Designing a minibinder against a Lachnospiraceae nucleoside 2-deoxyribosyltransferase

A phenylalanine in a loop of the target stands out at this site, just beyond strands rich in isoleucine and close to charged helical residues. The target is a nucleoside 2-deoxyribosyltransferase from Lachnospiraceae, and the binder is a 75-residue miniprotein. All structures and outcomes here are computed from models of the interface, not measured.

Target sequence: MLLSIIIAQNQELIIIKVEFDMKIFLGAPIQQVQNQDGLVMPNVKSMIEYIIETLQKEHNQVFSAHVEEEFGRVTESFSDEDICKRDYKWMNECDTYIAVFPNDAKNKMIQSAGTNVELGWATTLNKEIVLIYDFSKKQQLSKLVRGLQGIAHVKCIDLNEVMKDAHSLTQTL

Starting binder: SSAAIVELDPGQSSRVTPEEAREAQRRLRDHLRGSPRVRTLEDGAELVRRAVRRQGVTDPALVEQFAAAARAALQ

Computed backbone of the complex, before any changes:
């Protein structure tokens, strides 16, 4: 929905029409977080659902592979090419790419090659990038991901703060 | 009658009546007050800065004038 904002300058009115709702591509690992049954682990599913709900309460449109693949339930019904086309389309359409790096049951950061590919796309397409990870585990990120702030618009939010207070995420956006 | 209106998109021009201007300000205020992202006047200003930048406004002084409009609407 477009809203008009009107300002007065030098006895003239200036009007701009803006859309406050954003398109957000939420990237998070799928293959690395599936159980033996192919379903995404419950703690990761709950985390992703919490983040999506938080973003949607702000009237953002959220693109999520987890949602489209029903948290692993139908992941094998999509060809690799179709997944790549879908994600690249979302990357082009989005205003912001959010990369979530969850921890496993041993409290170790889960790596995702797909997330790193998408970070490369977001960088070259000049997207706003938000990294959500456990700050105590920063050194488990690849060197290039840790260095993205030097060449791209990157904001980092501690995963523990996001899960503790959703406002930490919505204020960043 | 309304003051002259300068559009940032030169392919579109319109006249704004006083009633249309009041409605636009009411809608902006209602949107900002209804947003969970807006707890303070500065939250509202930042929301507007991001929105106008996404529409292609690059002049920092102009961005800040739109941010000030957000603070005014929230008062």

That phenylalanine is target Phe20, which the binder's first and second helices surround. Each mutant is built on the running best, initially the starting binder, and compared with it.

The first mutant is His31→Tyr/Arg50→Lys. His31, in the binder's first helix, rests on target Leu3 and Phe20. Arg50, in the second, hydrogen-bonds to the backbone of target Thr172 and Leu173 but lies near the positive Lys155. The result is a predicted gain, and both changes enter the running best. The binder shifts, Tyr31 additionally reaches target Met1, and Lys50 bonds to the target's Gln171 backbone. A larger ring and less charge repulsion could each contribute.

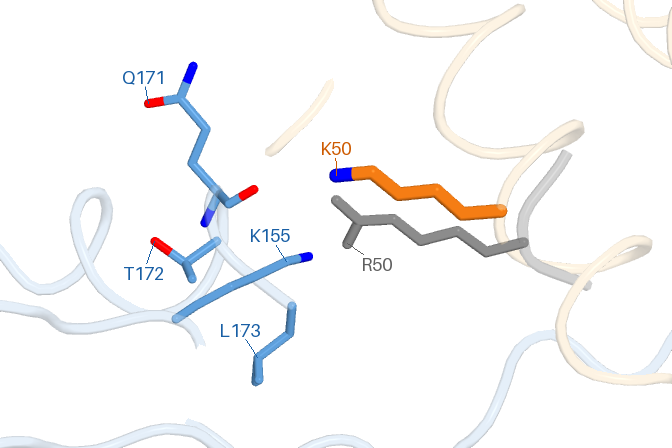
Arg50→Lys, with the old side chain gray, the new one orange, and target Lys155, Gln171, Thr172 and Leu173 blue. Throughout, dashed lines are the polar contacts of just the one model drawn; some don't hold up in repeat predictions, and the text doesn't count them.

In Arg39→Gln/Phe66→Tyr, the binder's loop arginine touches target His167, and its third-helix phenylalanine covers target Ile5, Ile7, Ile16 and Val18. The pair is predicted to be tolerated, without advantage, so the running best stands. Gln39 has no lasting contact, while Tyr66 keeps the isoleucines, suggesting that either ring suits this greasy surface.

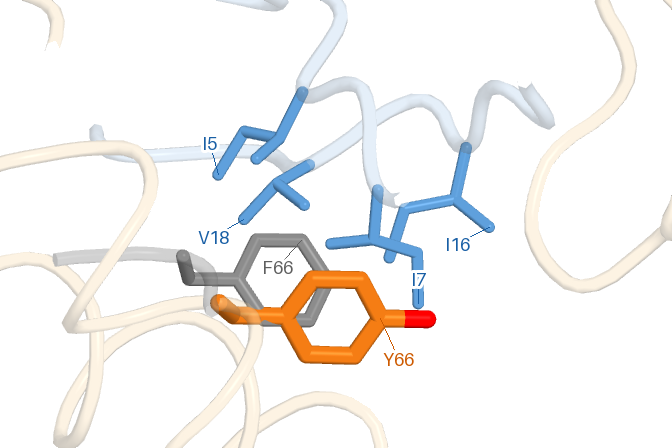
Phe66→Tyr beside target Ile5, Ile7, Ile16 and Val18.

Ala51→Gln/Phe66→Trp enlarges that same ring along with a second-helix alanine lying against target Phe20. This mutant comes out behind in the prediction. Gln51 stays on Phe20 and Trp66 spreads toward target Leu3, Ser4 and Phe20, but the binder moves and its Leu28 leaves target Ile5 and Phe20. The added bulk probably displaces existing packing.

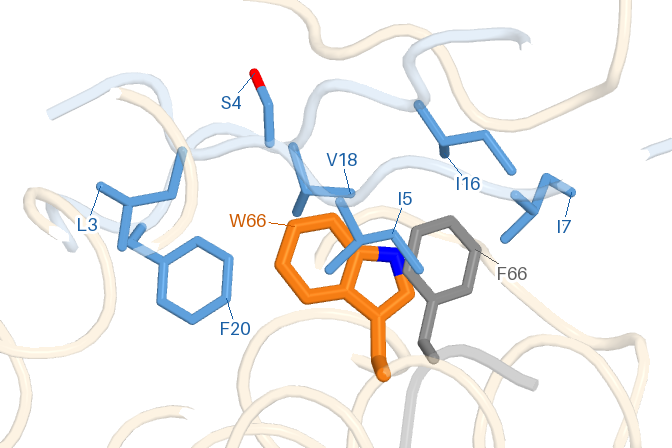
Phe66→Trp with target Leu3, Ser4, Ile5, Ile7, Ile16, Val18 and Phe20.

Val6→Ala/Arg54→Gly alters a binder strand residue with no regular target contact and a second-helix arginine that bonds to the target's Phe20 backbone and leans on Met22. A predicted loss follows. Neither replacement holds the target, and binder Gln55 loses its bond to the target's Glu19 backbone. Glycine cannot supply the arginine's hydrogen bond and may also loosen the helix.

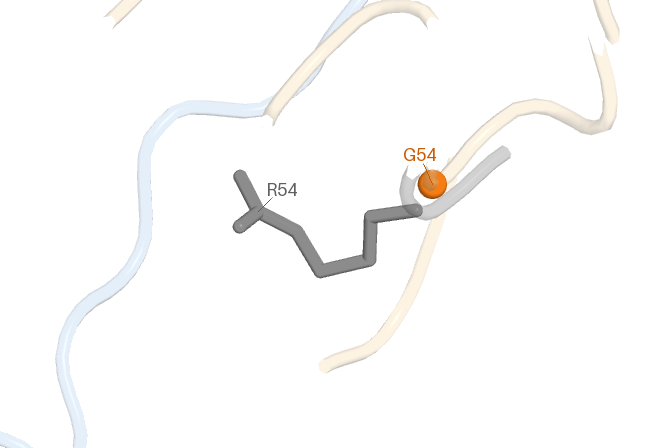
Arg54→Gly, with the old binder laid onto the new pose and no target residue near enough to draw.

Tyr31→Phe/Lys50→Ile revisits the binder's ring on target Met1, Leu3 and Phe20 and its lysine at the target's Gln171 backbone. The predicted loss is large, and the model cannot place the binder reliably. Both changes remove polar groups, but there are no dependable contacts to show which matters.

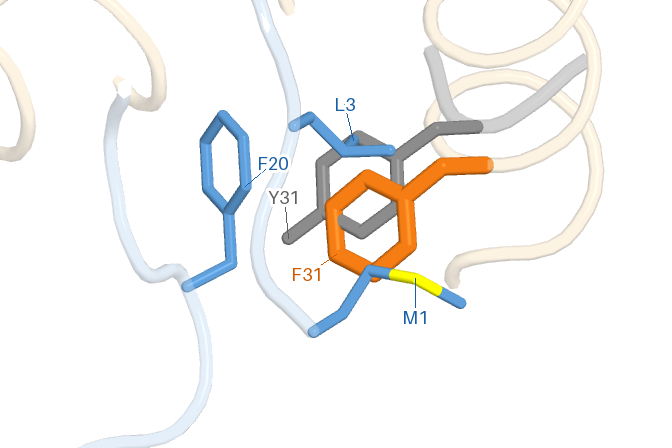
Tyr31→Phe near target Met1, Leu3 and Phe20.

Next comes Gln25→Arg/Gln65→Ala. Binder Gln25, in the first helix, has no persistent partner, while Gln65, in the third, bonds to the target's Ala8 backbone. The prediction is essentially level, and neither change is kept. Arg25 finds no partner either, and Ala65 settles against target Ile7, so the glutamine's bond appears dispensable.

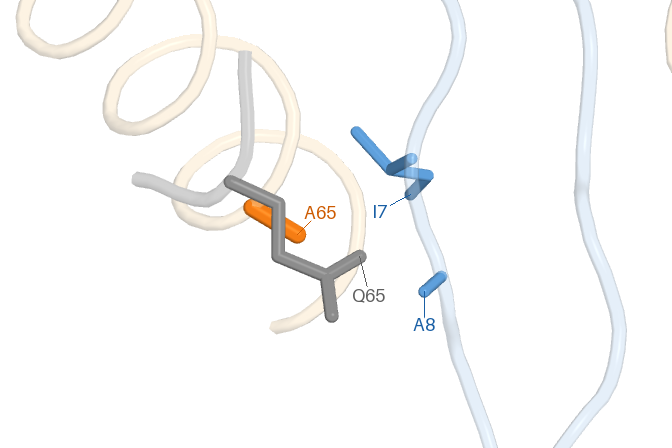
Gln65→Ala next to target Ile7 and Ala8.

Lys50→Arg/Ala51→Lys changes adjacent binder residues that meet the target's Gln171 backbone and Phe20, respectively. It is predicted to be damaging. Arg50 only grazes the end of the target chain. Lys51 bonds to the Phe20 backbone, while binder Arg54 loses its own bond there. The long lysine may be competing with an established contact.

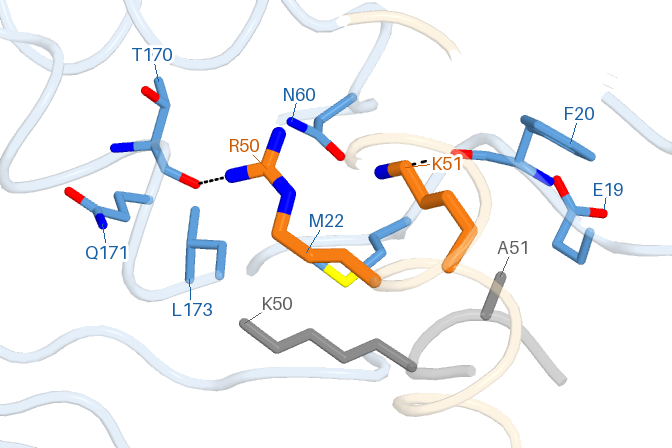
Lys50→Arg/Ala51→Lys among target residues including Phe20, Thr170, Gln171 and Leu173.

Ala4→Gly/Phe66→Tyr combines a binder loop residue that has no stable contact with the ring over target Ile5, Ile7, Ile16 and Val18. This mutant is predicted to be tolerated but no better, leaving the running best in place. Gly4 stays disengaged, and Tyr66 again keeps the isoleucines while giving up Val18. Its hydroxyl seems to add nothing.

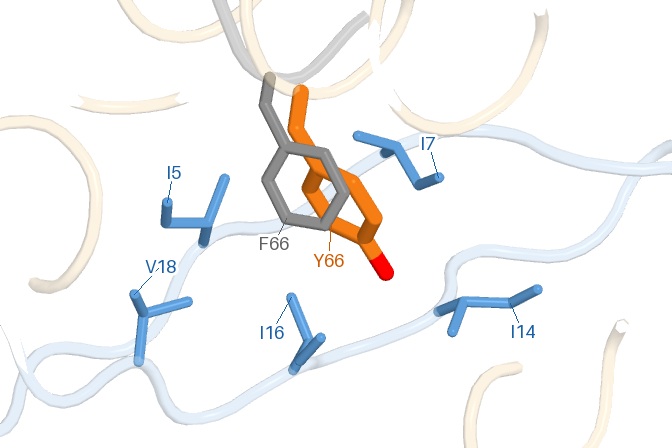
Phe66→Tyr with target Ile5, Ile7, Ile14, Ile16 and Val18.

In Arg37→Gln/Gln55→Leu, the binder's loop arginine forms a salt bridge with target Glu58, touches Thr170 and bonds to the Leu173 backbone. Its second-helix glutamine contacts target Val18 and the Glu19 backbone. The prediction puts this mutant behind. Gln37 bonds to Glu58 but no longer reaches the chain's end, and Leu55 lies on target Ile16 and Val18. Extra hydrophobic contact apparently fails to repay the lost polar links.

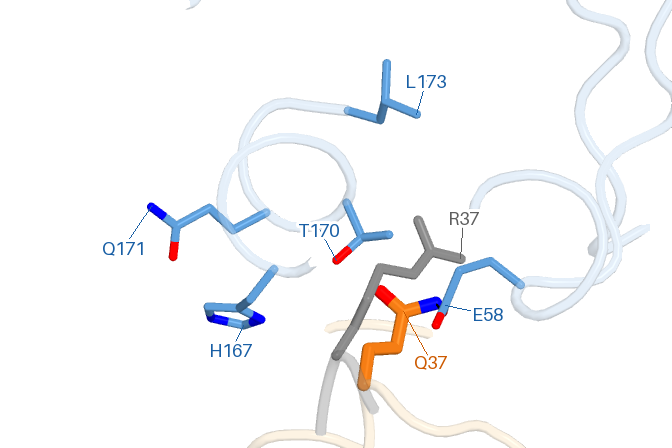
Arg37→Gln near target Glu58, Thr170 and Leu173.

Ile5→Ala/Ser35→Thr involves binder loop residues, the isoleucine without a consistent contact and the serine just brushing target Glu58. The mutant comes out ahead in the prediction and becomes the running best. Thr35 rests against target His59 and hydrogen-bonds to it, and binder Tyr31 and Gly34 engage that histidine too, although the Arg37 salt bridge disappears. Threonine keeps a hydroxyl while adding a methyl for packing, making it the likelier contributor, but Ala5 could act indirectly.

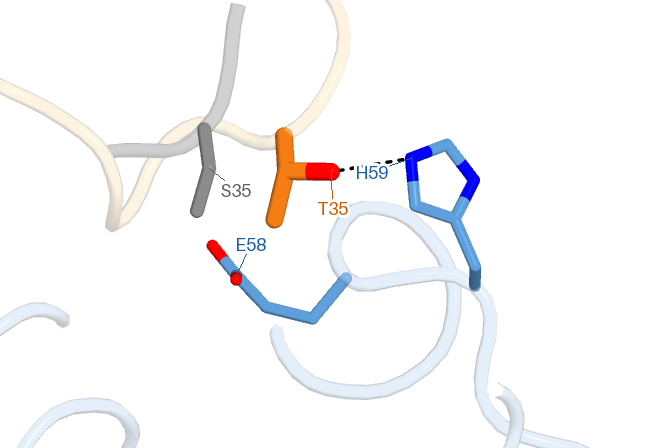
Ser35→Thr beside target Glu58 and His59.

Leu28→Glu/Arg37→Glu replaces the binder's first-helix leucine on target Ile5 and Phe20 and the arginine now spanning target Glu58, Thr170 and Leu173. It is predicted to be severely damaging. Glu28 loses Phe20, and Glu37 sits near the like-charged Glu58 without the backbone bonds. Charge in a hydrophobic patch and repulsion between acids are both plausible costs.

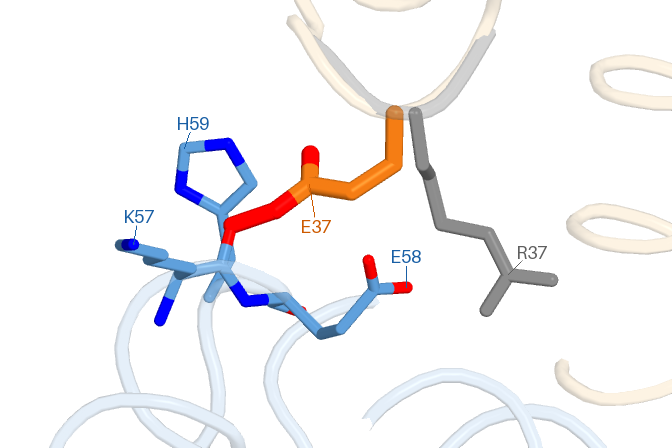
Arg37→Glu with target Lys57, Glu58 and His59, the old binder laid onto the new pose.

In Leu8→Arg/Gln65→Ala, the binder's strand leucine touches target Ile16, and its glutamine meets target Ile7 and the Ala8 backbone. This brings a predicted gain, and both changes are carried forward. Arg8 lies along target Ile14 and forms a salt bridge with Glu12, while Ala65 only skims Ile7. Binder Glu7 and Asp9 now pair backbone to backbone with target Ile15 and Leu13. Since Ala65 appeared in an earlier neutral mutant, the arginine probably helps by aligning the strands.

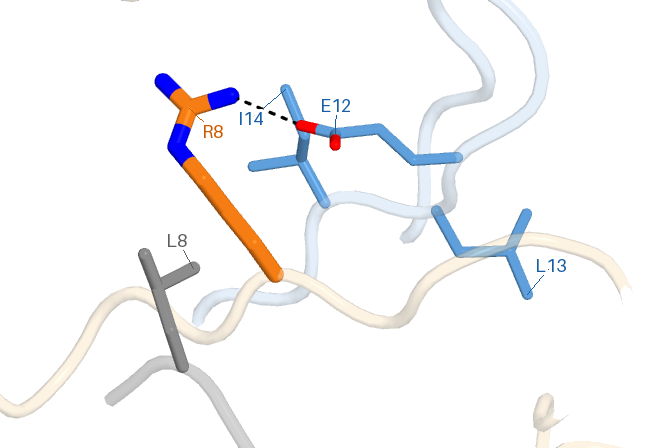
Leu8→Arg with target Glu12, Leu13 and Ile14, the old binder laid onto the new pose.

Arg8→Pro/Arg37→Asn exchanges the binder arginine at target Glu12 and Ile14 and the one at Glu58, Thr170 and Leu173. The mutant falls far behind in the prediction. Asn37 still bonds to target Thr170 and Gln171, but Pro8 makes no lasting contact and the neighboring backbone pairs vanish. Proline fits strands poorly, which likely explains part of the loss.

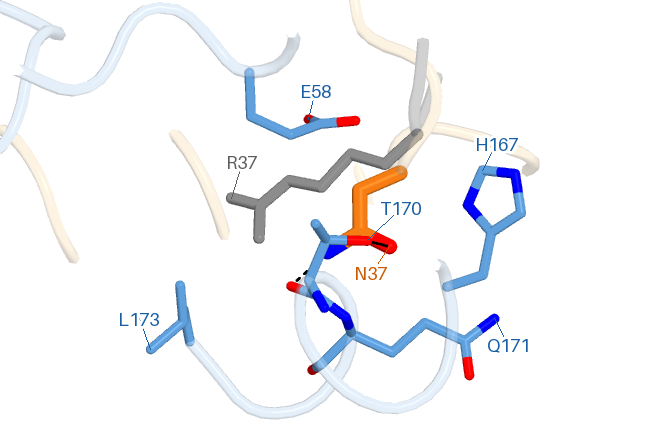
Arg37→Asn near target Glu58, Thr170, Gln171 and Leu173.

Leu28→Asn/Tyr31→Ala alters the binder's first helix. Both old residues touch target Phe20, the leucine also meeting Ile5, and the tyrosine covering Met1, Leu3 and His59 while bonding to Asp21. A large predicted loss results, with no trustworthy arrangement of the complex. A polar side chain and a tiny one presumably leave too little hydrophobic cover.

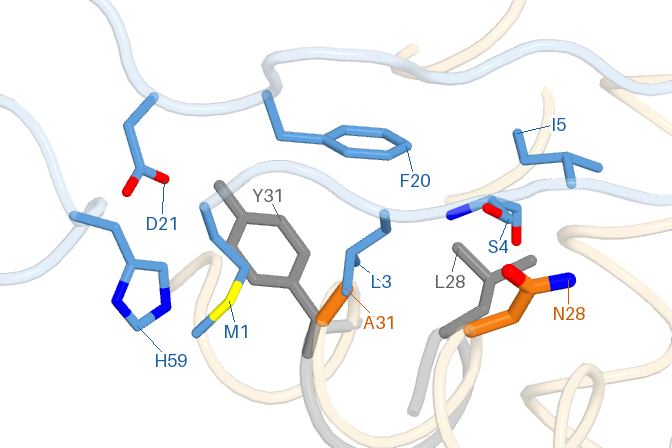
Leu28→Asn/Tyr31→Ala laid onto the earlier design's pose, with target residues including Leu3, Ile5, Phe20 and Asp21.

Val48→Ile/Arg54→Gln acts on the binder's second helix, where valine contacts target Ile5 and Phe20, and arginine touches Met22 and bonds to the target's Glu19 and Phe20 backbone. The pair is predicted to be highly damaging. Ile48 keeps the valine's partners, but Gln54 merely brushes target His59, from which binder Tyr31 and Gly34 detach. Glutamine may be too short to replace arginine, though crowding by isoleucine remains possible.

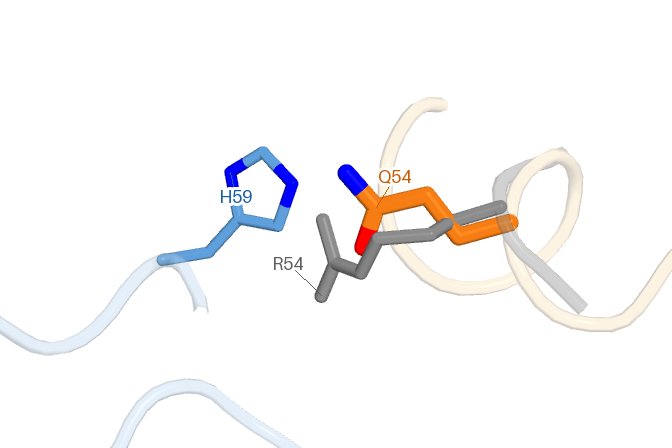
Arg54→Gln near target His59, with the old binder laid onto the new pose.

Arg37→Tyr/Arg54→His substitutes rings for the binder arginines holding the target backbone around Leu173 and Phe20. It comes out well behind in the prediction. Tyr37 has no sustained contact, His54 hardly reaches target Asp95, and the hydrogen bonds to target Asp21 and His59 are lost. Rigid rings probably cannot reproduce arginine's flexible reach.

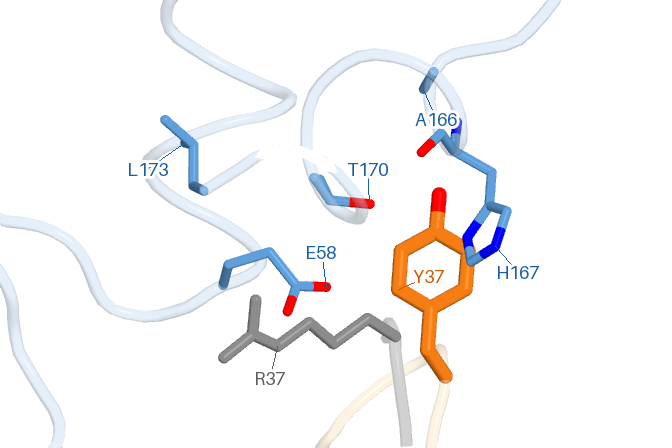
Arg37→Tyr with target residues including Glu58, His167, Thr170 and Leu173.

The best design overall carries Ile5→Ala/Leu8→Arg/His31→Tyr/Ser35→Thr/Arg50→Lys/Gln65→Ala. It comes out far ahead of the start in the prediction, with a confidently modelled interface.

Final binder: SSAAAVERDPGQSSRVTPEEAREAQRRLRDYLRGTPRVRTLEDGAELVRKAVRRQGVTDPALVEAFAAAARAALQ

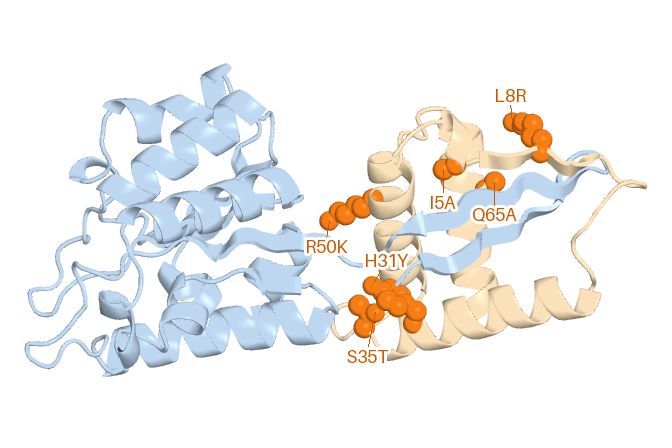
The final complex, with the target pale blue, the binder pale orange, and side chains that differ from the start as orange spheres.

The predictions favor a snug hydrophobic cover over target Phe20 and Ile5, supplied by binder Leu28, Tyr31, Leu47, Val48 and a small Ala51. Phenylalanine or tyrosine at binder position 66 suits the target's isoleucines. Around this core they favor polar contacts: Arg8 at target Glu12 beside paired strands, Thr35 at target His59, Arg54 at the target's Glu19 and Phe20 backbone, and Arg37 and Lys50 at the end of the target chain. Binder positions 4, 25, 39 and 65 look more forgiving.

The predictions disfavor mutants with polar residues at binder position 28, longer side chains at 51, tryptophan at 66, proline in the strand, or replacements for Tyr31, Arg37, Lys50 or Arg54. Because every change came with a partner, these preferences for individual positions remain inferences.